# Side-chain swaps in a minibinder against a Huntingtin-like protein

The target was a Huntingtin-like protein from Salmoninae, possibly a single domain of it.

Target sequence: MATMDKLMKAFESLKSFQQQQGPPTAEEMAQKQKKELATTKKDRVAHCLTICENIVAQSLSCGIRTSPEFQKLLGIAMEMFLLCSDDRESDVRMVADECLNKIIKALIDSNLPRLQLELYKEIKKNGASRSLRAALWRFAELAHLIRPQKCRPYLVNLP

Starting binder sequence: SKALINMLFMRNMQTLHRIMRRGKRRIKKAALSDKEALPPETIAEGLKFIAENEEIFDAYFAQ

Predicted structure:
Amino acid sequence: MATMDKLMKAFESLKSFQQQQGPPTAEEMAQKQKKELATTKKDRVAHCLTICENIVAQSLSCGIRTSPEFQKLLGIAMEMFLLCSDDRESDVRMVADECLNKIIKALIDSNLPRLQLELYKEIKKNGASRSLRAALWRFAELAHLIRPQKCRPYLVNLP
Amino acid sequence: SKALINMLFMRNMQTLHRIMRRGKRRIKKAALSDKEALPPETIAEGLKFIAENEEIFDAYFAQ
């Protein structure tokens, strides 16, 4: 219960920061940006980690990870990490990429269709180049990871 | 048919994987790290392949 509230706060904060990247006045940019950049970077990194931790923790329960509610949550989380993989701060991009890798690794056996769908949706947007690259790379990697056990020692521990 | 769509999707995924693997292998041979840094031409080839096969990908995810 408390973790869901913290999770929703993390989603809201990341979404708000990404939407605020619109065109403010130059004066507002200079004053607020310097302070908010230092604070919001740390916050964005922490929010990514919070979301990722919650997804992985929920994935440990078979009843939860197979639920429609979890499928929706997973999709929203994937979309957010792909968005953050194009963040202007490299620390945020790095954490988003790590989170994508962790949730795919945790969920490939149980939630593969949803992982594939979210990556495909990002590819079809044909938007930000870093997000597009992050989605394409992982979409292609899933092809060999869904093969029966024949390549396990060869490929199972990718990033 | 669903079975045909699934088969064509799986074949397309294998082709896409081979495209990306060539780029990854080239970076491993030349690079200090095996990260997901692929050559731009590999990215473009993968995106072109997906666009050329969009109908199969769309049909698969519409089921």
């Amino acid at each position: 219960m408390a973790t869901m509230d913290k999770l929703m706060k993390a989603f809201e904060s990341l979404k708000s920061f990404q939407q605020q990247q619109g065109p403010p006045t130059a004066e507002e940019m200079a004053q607020k940006q310097k302070k908010e950049l230092a604070t919001t970077k740390k916050d964005r990194v922490a929010h990514c980690l919070t979301i990722c931790e919650n997804i992985v923790a929920q994935s440990l329960s078979c009843g939860i990870r197979t639920s429609p509610e979890f499928q929706k949550l997973l999709g929203i989380a994937m979309e957010m990490f792909l968005l953050c993989s194009d963040d202007r701060e490299s620390d945020v991009r790095m954490v988003a990429d790590e989170c994508l890798n962790k949730i795919i690794k945790a969920l490939i056996d149980s939630n593969l269709p949803r992982l594939q769908l979210e990556l495909y949706k990002e590819i079809k947007k044909n938007g930000a180049s870093r997000s597009l690259r992050a989605a394409l790379w992982r979409f292609a990697e899933l092809a060999h990871l869904i093969r029966p056990q024949k390549c396990r020692p060869y490929l199972v521990n990718l990033p | 048919s669903k079975a045909l769509i699934n088969m064509l999707f799986m074949r397309n995924m294998q082709t896409l994987h081979r495209i990306m693997r060539r780029g990854k292998r080239r970076i491993k041979k030349a690079a200090l790290s095996d990260k997901e840094a692929l050559p731009p031409e590999t990215i473009a080839e993968g995106l072109k392949f997906i666009a050329e096969n969009e109908e199969i990908f769309d049909a698969y995810f519409a089921q």

All structures and binding outcomes here were predicted by computer rather than measured.

## Trial 1: Phe57Glu

With Phe57Glu present, the binder's hold on the target was predicted to stay about the same, so the starting design remained the incumbent. On the binder's second helix, Phe57 had rested against target Tyr120 and Phe139. Glutamate left Phe139 but stayed against Tyr120 and hydrogen-bonded to it. Meanwhile, binder Phe9 reached Phe139 and binder Tyr60 bonded to target Gln116, gains that may have offset the missing ring.

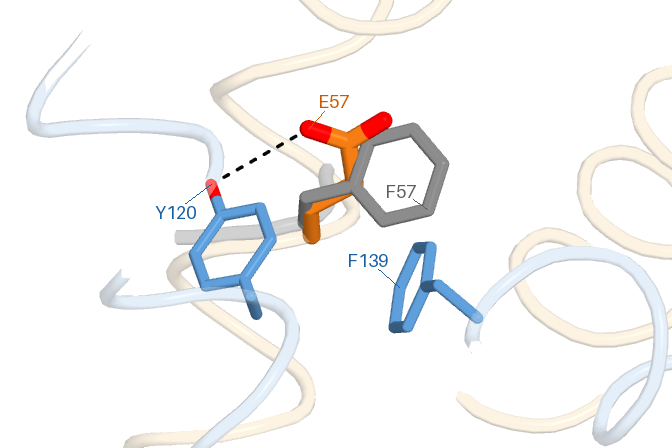
Phe57Glu, with the old side chain in gray, the new one in orange, and target Tyr120 and Phe139 in blue. In every panel, a dashed line is a polar contact in that particular model; the discussion ignores those that don't recur across predictions.

## Trial 2: Phe61Trp

The complex bearing Phe61Trp was predicted to be looser than the incumbent's. Near the end of the binder's second helix, Phe61 had nestled among target Gln116, Leu117, Tyr120 and Phe139. Tryptophan kept all but Phe139. Its larger ring system, with a polar NH, probably suited this site less well than a plain phenyl ring.

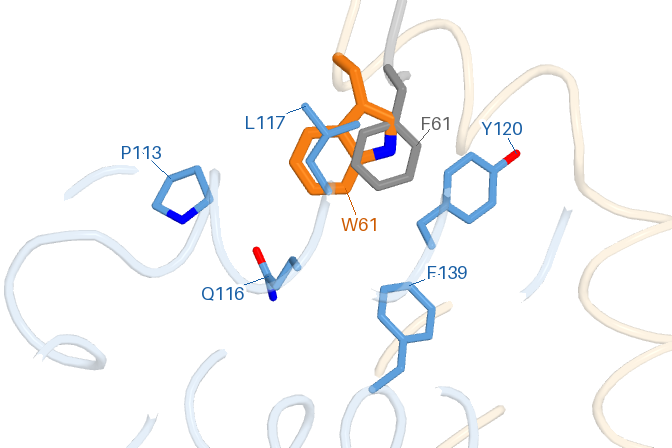
Phe61Trp among target Pro113, Gln116, Leu117, Tyr120 and Phe139.

## Trial 3: Leu16Glu

Compared with the incumbent, the binder carrying Leu16Glu showed a large loss of predicted affinity. From the binder's first helix, Leu16 had covered a nonpolar patch of target Leu136, Phe139 and Ala140. The variant could not be placed reliably on the target, so its contacts were unknown. A likely cause was the cost of stripping water from a carboxylate where nothing could pair with it.

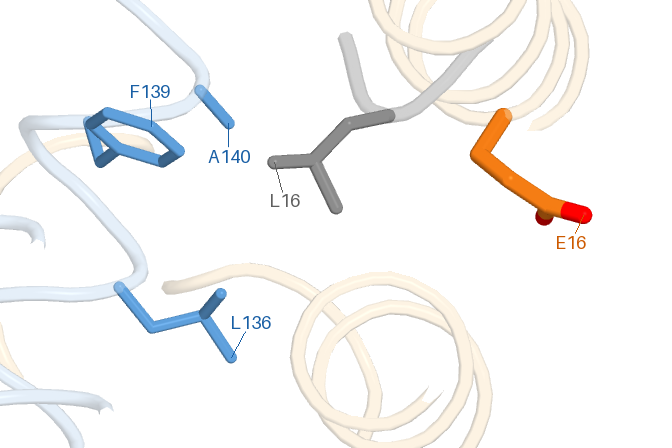
Leu16Glu, laid onto the earlier design's pose, with target Leu136, Phe139 and Ala140.

## Trial 4: Leu47Ile

With Leu47Ile in place, the binder's grip was expected to hold steady. Leucine and isoleucine both reached from the second helix to target Leu132 and Leu136. These side chains share their size and greasy character, and the patch apparently tolerated either branching pattern. The incumbent stayed.

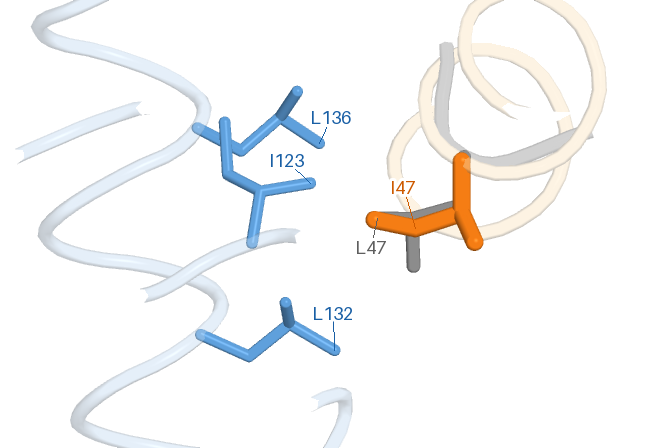
Leu47Ile beside target Ile123, Leu132 and Leu136.

## Trial 5: Ala37Arg

The modelled complex with Ala37Arg was about as tight as the incumbent's, and the swap was set aside. Neither alanine nor arginine at this second-helix position made lasting contact with the target, so the added positive charge presumably had little to act on.

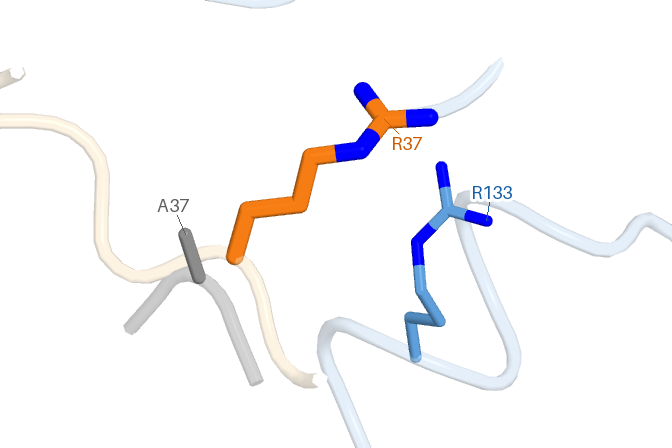
Ala37Arg shown with target Arg133.

## Trial 6: Phe61Tyr

Relative to the incumbent, Phe61Tyr brought a large drop in predicted affinity. Like tryptophan, tyrosine kept target Gln116, Leu117 and Tyr120 and lost Phe139. It differs from phenylalanine by only a hydroxyl, which suggested that the site had little tolerance for extra length or polarity.

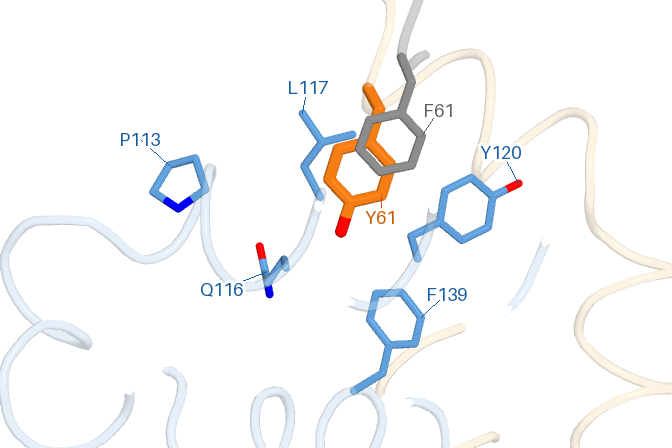
Phe61Tyr among target Pro113, Gln116, Leu117, Tyr120 and Phe139.

## Trial 7: Gln14Ser

Given Gln14Ser, the binder was predicted to hold the target about as firmly as before. On its first helix, Gln14 had hydrogen-bonded to target Arg147 and the backbone of target Ala143, whereas the shorter serine only grazed Ala143. Those bonds may have been worth little, as often happens when water can replace a partner. The incumbent kept glutamine.

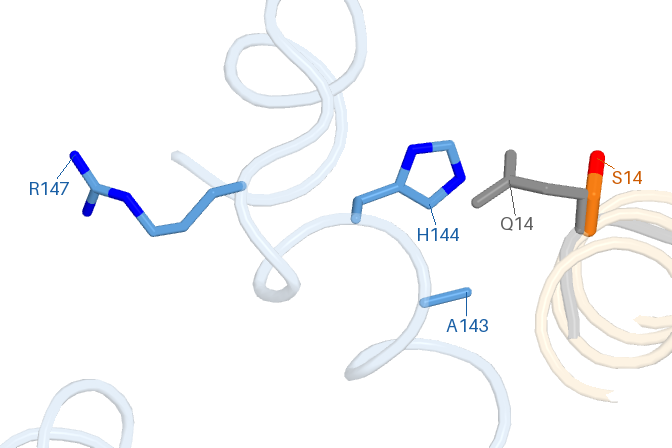
Gln14Ser near target Ala143, His144 and Arg147.

## Trial 8: Gln14Asn

The complex formed with Gln14Asn was computed to be about as stable as the incumbent's, and the swap was not adopted. Asparagine offered the same amide on a shorter stalk, but made neither hydrogen bond and merely brushed target Ala143. The binder also shifted on the target. Again, the glutamine's bonds appeared dispensable.

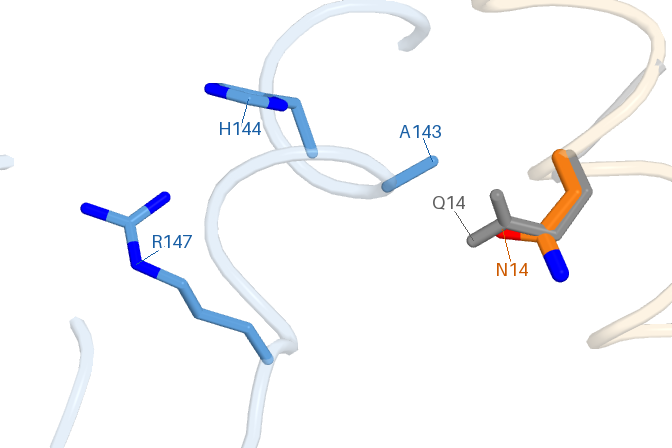
Gln14Asn near target Ala143, His144 and Arg147.

## Trial 9: Ala37Lys

Against the incumbent, the binder carrying Ala37Lys showed essentially no change in predicted affinity. Lysine, like alanine and arginine, found no consistent partner on the target. Position 37 seemed to lie outside the working interface, and alanine remained.

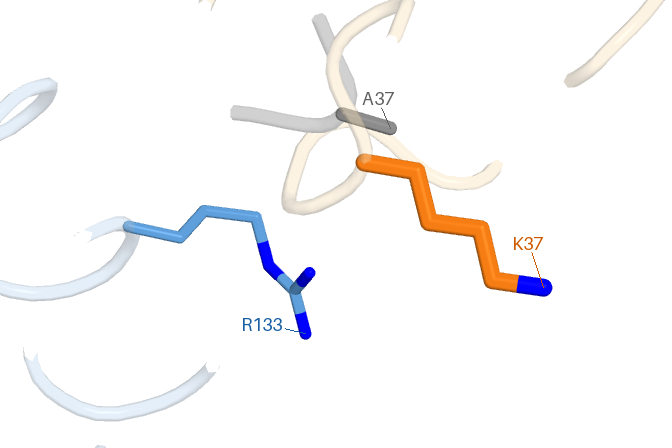
Ala37Lys shown with target Arg133.

## Trial 10: Met13His

With Met13His present, the predicted hold was about the same, leaving the incumbent in place. On the binder's first helix, Met13 had lain against target Phe139 and Ala143. Histidine kept both, added target Leu142 and hydrogen-bonded to the Phe139 backbone. Elsewhere, Phe139 gained binder Phe9 but lost binder Ile50, and binder Met20 reached target Trp137. The cost of partly burying a polar ring may have cancelled the gains.

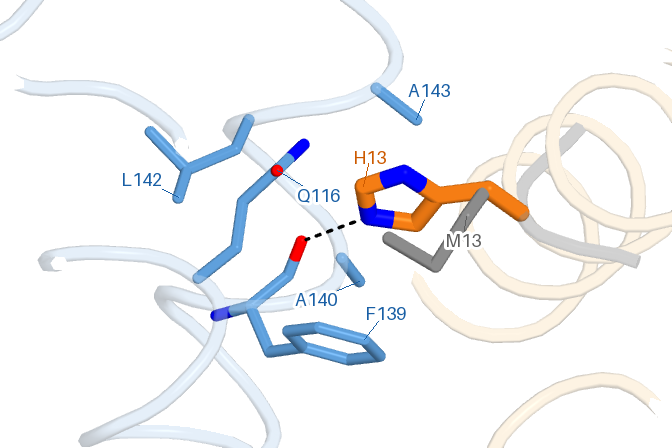
Met13His among target Gln116, Phe139, Ala140, Leu142 and Ala143.

## Trial 11: His17Gly

The complex bearing His17Gly was predicted to be tighter, and this design became the incumbent. On the binder's first helix, His17 had hydrogen-bonded to the backbone of target Ala140 and leaned on target His144. Glycine, which has no side chain, only skimmed target Ala140 and Ala143.

The contacts did not explain the gain, and glycine usually costs a helix some stability. One possibility was that histidine had crowded the interface and its removal let the helix settle more comfortably.

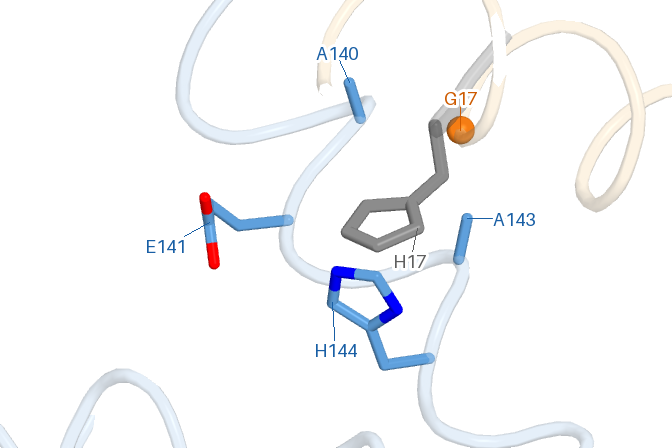
His17Gly facing target Ala140, Glu141, Ala143 and His144.

## Trial 12: Met13Ala

Compared with the new incumbent, the binder that also carried Met13Ala showed a steep loss of predicted affinity. Alanine still met target Ala143 but could not span the distance to Phe139. Methionine and the previously tolerated histidine had both reached that ring, suggesting that position 13 needed enough bulk to fill the space.

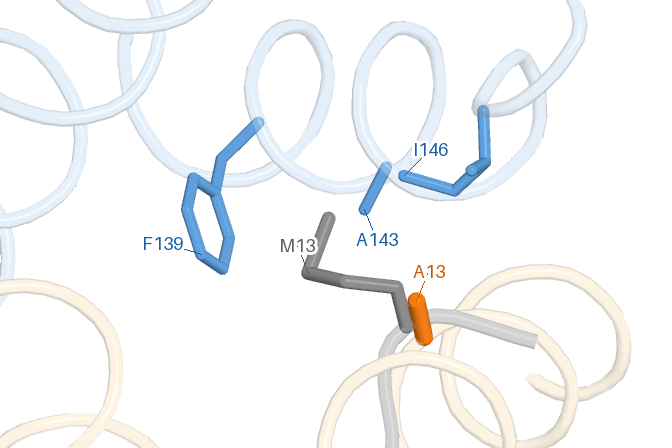
Met13Ala beside target Phe139, Ala143 and Ile146.

## Trial 13: Met20Ala

With Met20Ala added, the binder's grip was expected to stay much the same, and the incumbent stood. First-helix Met20 had covered target Leu136 and Ala140, while alanine scarcely reached Ala140. Binder Lys24 also came off target Trp137, and binder Phe9 met target Gln116. The same truncation had been costly at position 13, so Met20 apparently carried less of the load.

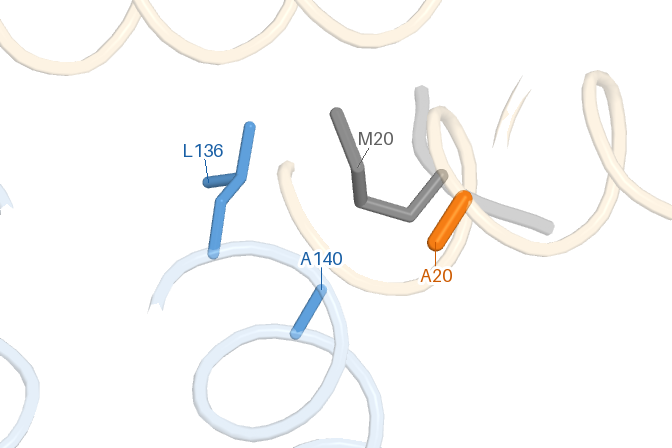
Met20Ala beside target Leu136 and Ala140.

## Trial 14: Phe61His

The modelled complex with Phe61His was far looser than the incumbent's. Yet histidine kept target Gln116, Leu117, Tyr120 and Phe139. Binder Phe9 and Tyr60 even gained contacts with Gln116, and binder Asp58 settled against Tyr120. Losing Phe139 therefore could not explain every setback at position 61. A preference for phenylalanine's shape and wholly nonpolar ring better fitted tryptophan, tyrosine and histidine together.

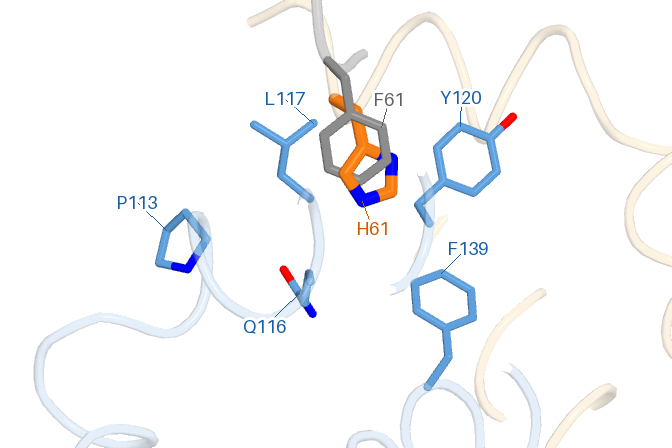
Phe61His among target Pro113, Gln116, Leu117, Tyr120 and Phe139.

## Trial 15: Asp58Lys

Relative to the incumbent, Asp58Lys caused a large fall in predicted affinity. On the binder's second helix, Asp58 had hydrogen-bonded to target Tyr120 and formed a salt bridge with target Lys124. Lysine lost both interactions, only glancing off Tyr120, and its positive charge probably repelled Lys124. Binder Lys24 also lost a salt bridge to target Glu141. New contacts from binder Phe9 and Tyr60 to target Gln116 evidently did not compensate.

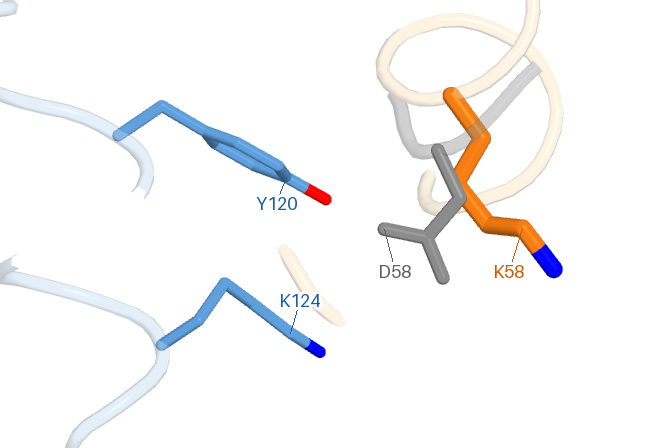
Asp58Lys facing target Tyr120 and Lys124.

## Trial 16: Pro39Leu

With Pro39Leu present, the binder's hold was predicted to tighten, and the swap joined His17Gly in the incumbent. Early in the binder's second helix, Pro39 had made no lasting target contact, whereas leucine lay against target Trp137. Binder Met20 and Thr42 also met that tryptophan as binder Leu38 left it, and binder Phe9 reached target Gln116.

Covering the broad indole ring with a nonpolar side chain plausibly supplied the gain. Replacing the rigid proline may also have helped by letting the local backbone adjust.

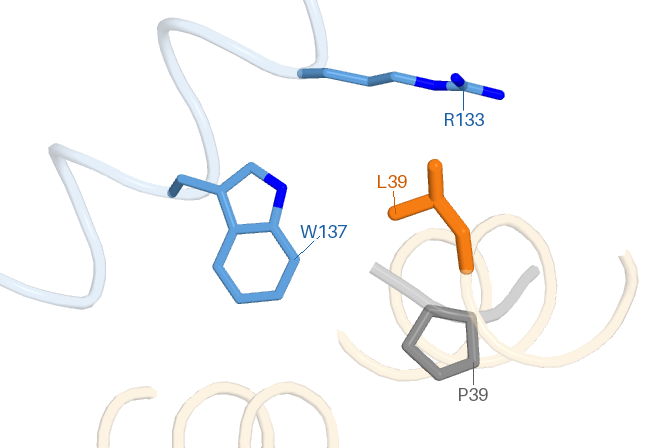
Pro39Leu, with the old binder laid onto the new pose, beside target Arg133 and Trp137.

## Trial 17: Arg21Tyr

The complex bearing Arg21Tyr was computed to be much looser than the updated incumbent's. On the binder's first helix, Arg21 had rested on target His144, but tyrosine found no stable partner. Binder Thr42 and Ile43 lost target Trp137, while binder Leu38 regained it and binder Met13 reached target Ile146. The stiff ring perhaps could not follow arginine's flexible path, and the disturbance seemed to spread to the cluster around Trp137.

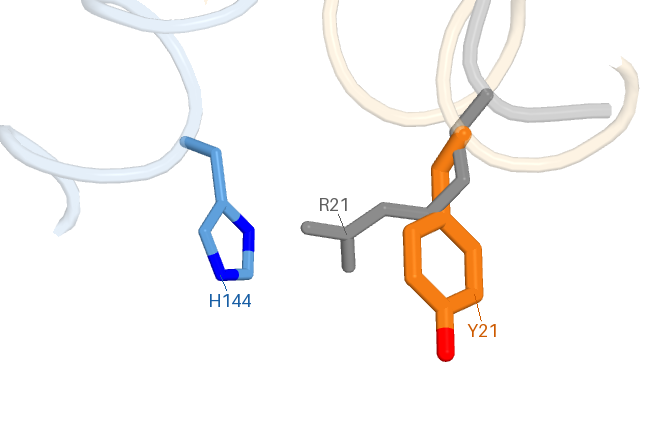
Arg21Tyr shown with target His144.

## Trial 18: Met10Phe

In comparison with the incumbent, the binder carrying Met10Phe showed no clear change in predicted affinity. Both side chains reached from the first helix to target Cys151, which apparently accepted either nonpolar shape. A new salt bridge between binder Arg21 and target Glu141 brought no evident net benefit, and methionine stayed.

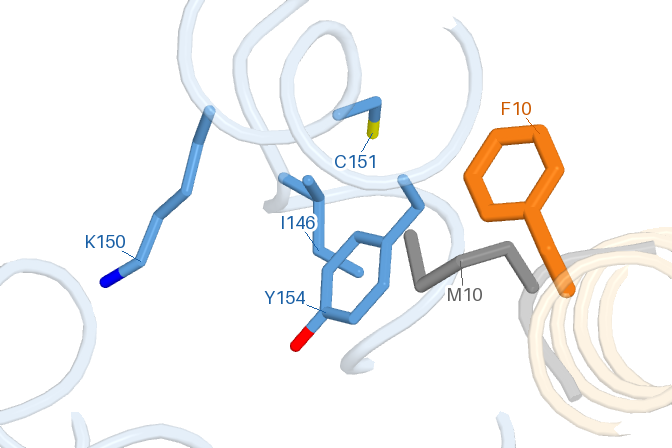
Met10Phe among target Ile146, Lys150, Cys151 and Tyr154.

## Trial 19: Arg18Pro

Given Arg18Pro, the binder's grip was expected to hold, and the incumbent was retained. First-helix Arg18 had only brushed target His144, and proline made no consistent contact, so there was probably little to lose at the interface. Proline tends to disrupt helices, however, and this outcome did not establish that it was harmless to folding.

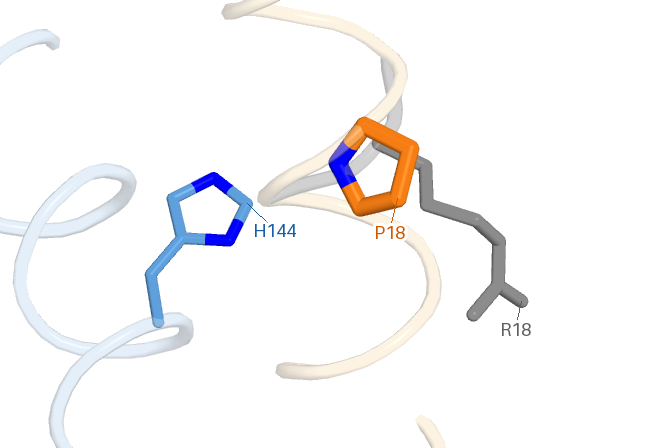
Arg18Pro shown with target His144.

## The final design

The best design carried His17Gly and Pro39Leu, and its predicted binding was far better than that of the starting design.

Final binder sequence: SKALINMLFMRNMQTLGRIMRRGKRRIKKAALSDKEALLPETIAEGLKFIAENEEIFDAYFAQ

Its interface was modelled with confidence. The backbone of binder Gly17 hydrogen-bonded to target His144, while binder Met20, Lys24, Ile27, Leu39, Thr42 and Ile43 gathered around target Trp137.

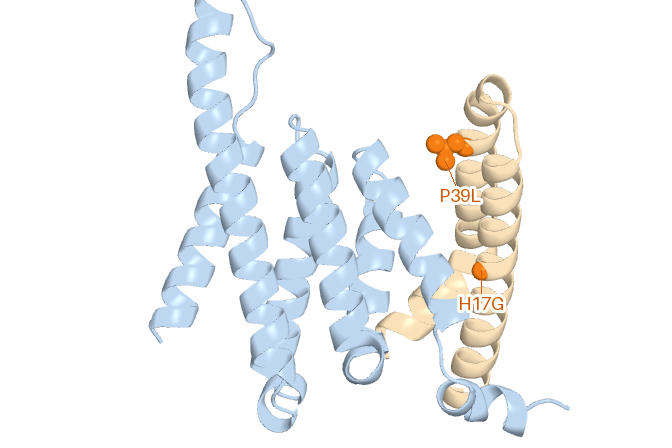
The whole final complex, with the target in pale blue, the binder in pale orange, and the His17Gly and Pro39Leu positions as orange spheres.

## What this target wanted from a binder

The predictions favored nonpolar cover for target Phe139 and its neighbors. On the binder, that meant leucine at 16, a side chain long enough to reach Phe139 at 13, and phenylalanine at 61. Beside this core, they favored aspartate at 58 to pair with target Tyr120 and Lys124. Predicted binding improved with glycine at 17, close to the target helix, and leucine at 39, against target Trp137. Arginine was preferred to tyrosine at 21, beside target His144.

The predictions argued against placing a negative charge at 16, reversing the charge at 58, shrinking 13 to alanine, or using a larger or more polar ring at 61. Binder positions 10, 14, 18, 20, 37, 47 and 57 tolerated the swaps tried without benefiting from them. Extra contacts alone were a poor guide to predicted affinity, which seemed to depend more on matching each side chain's size, polarity and charge to the surface it faced.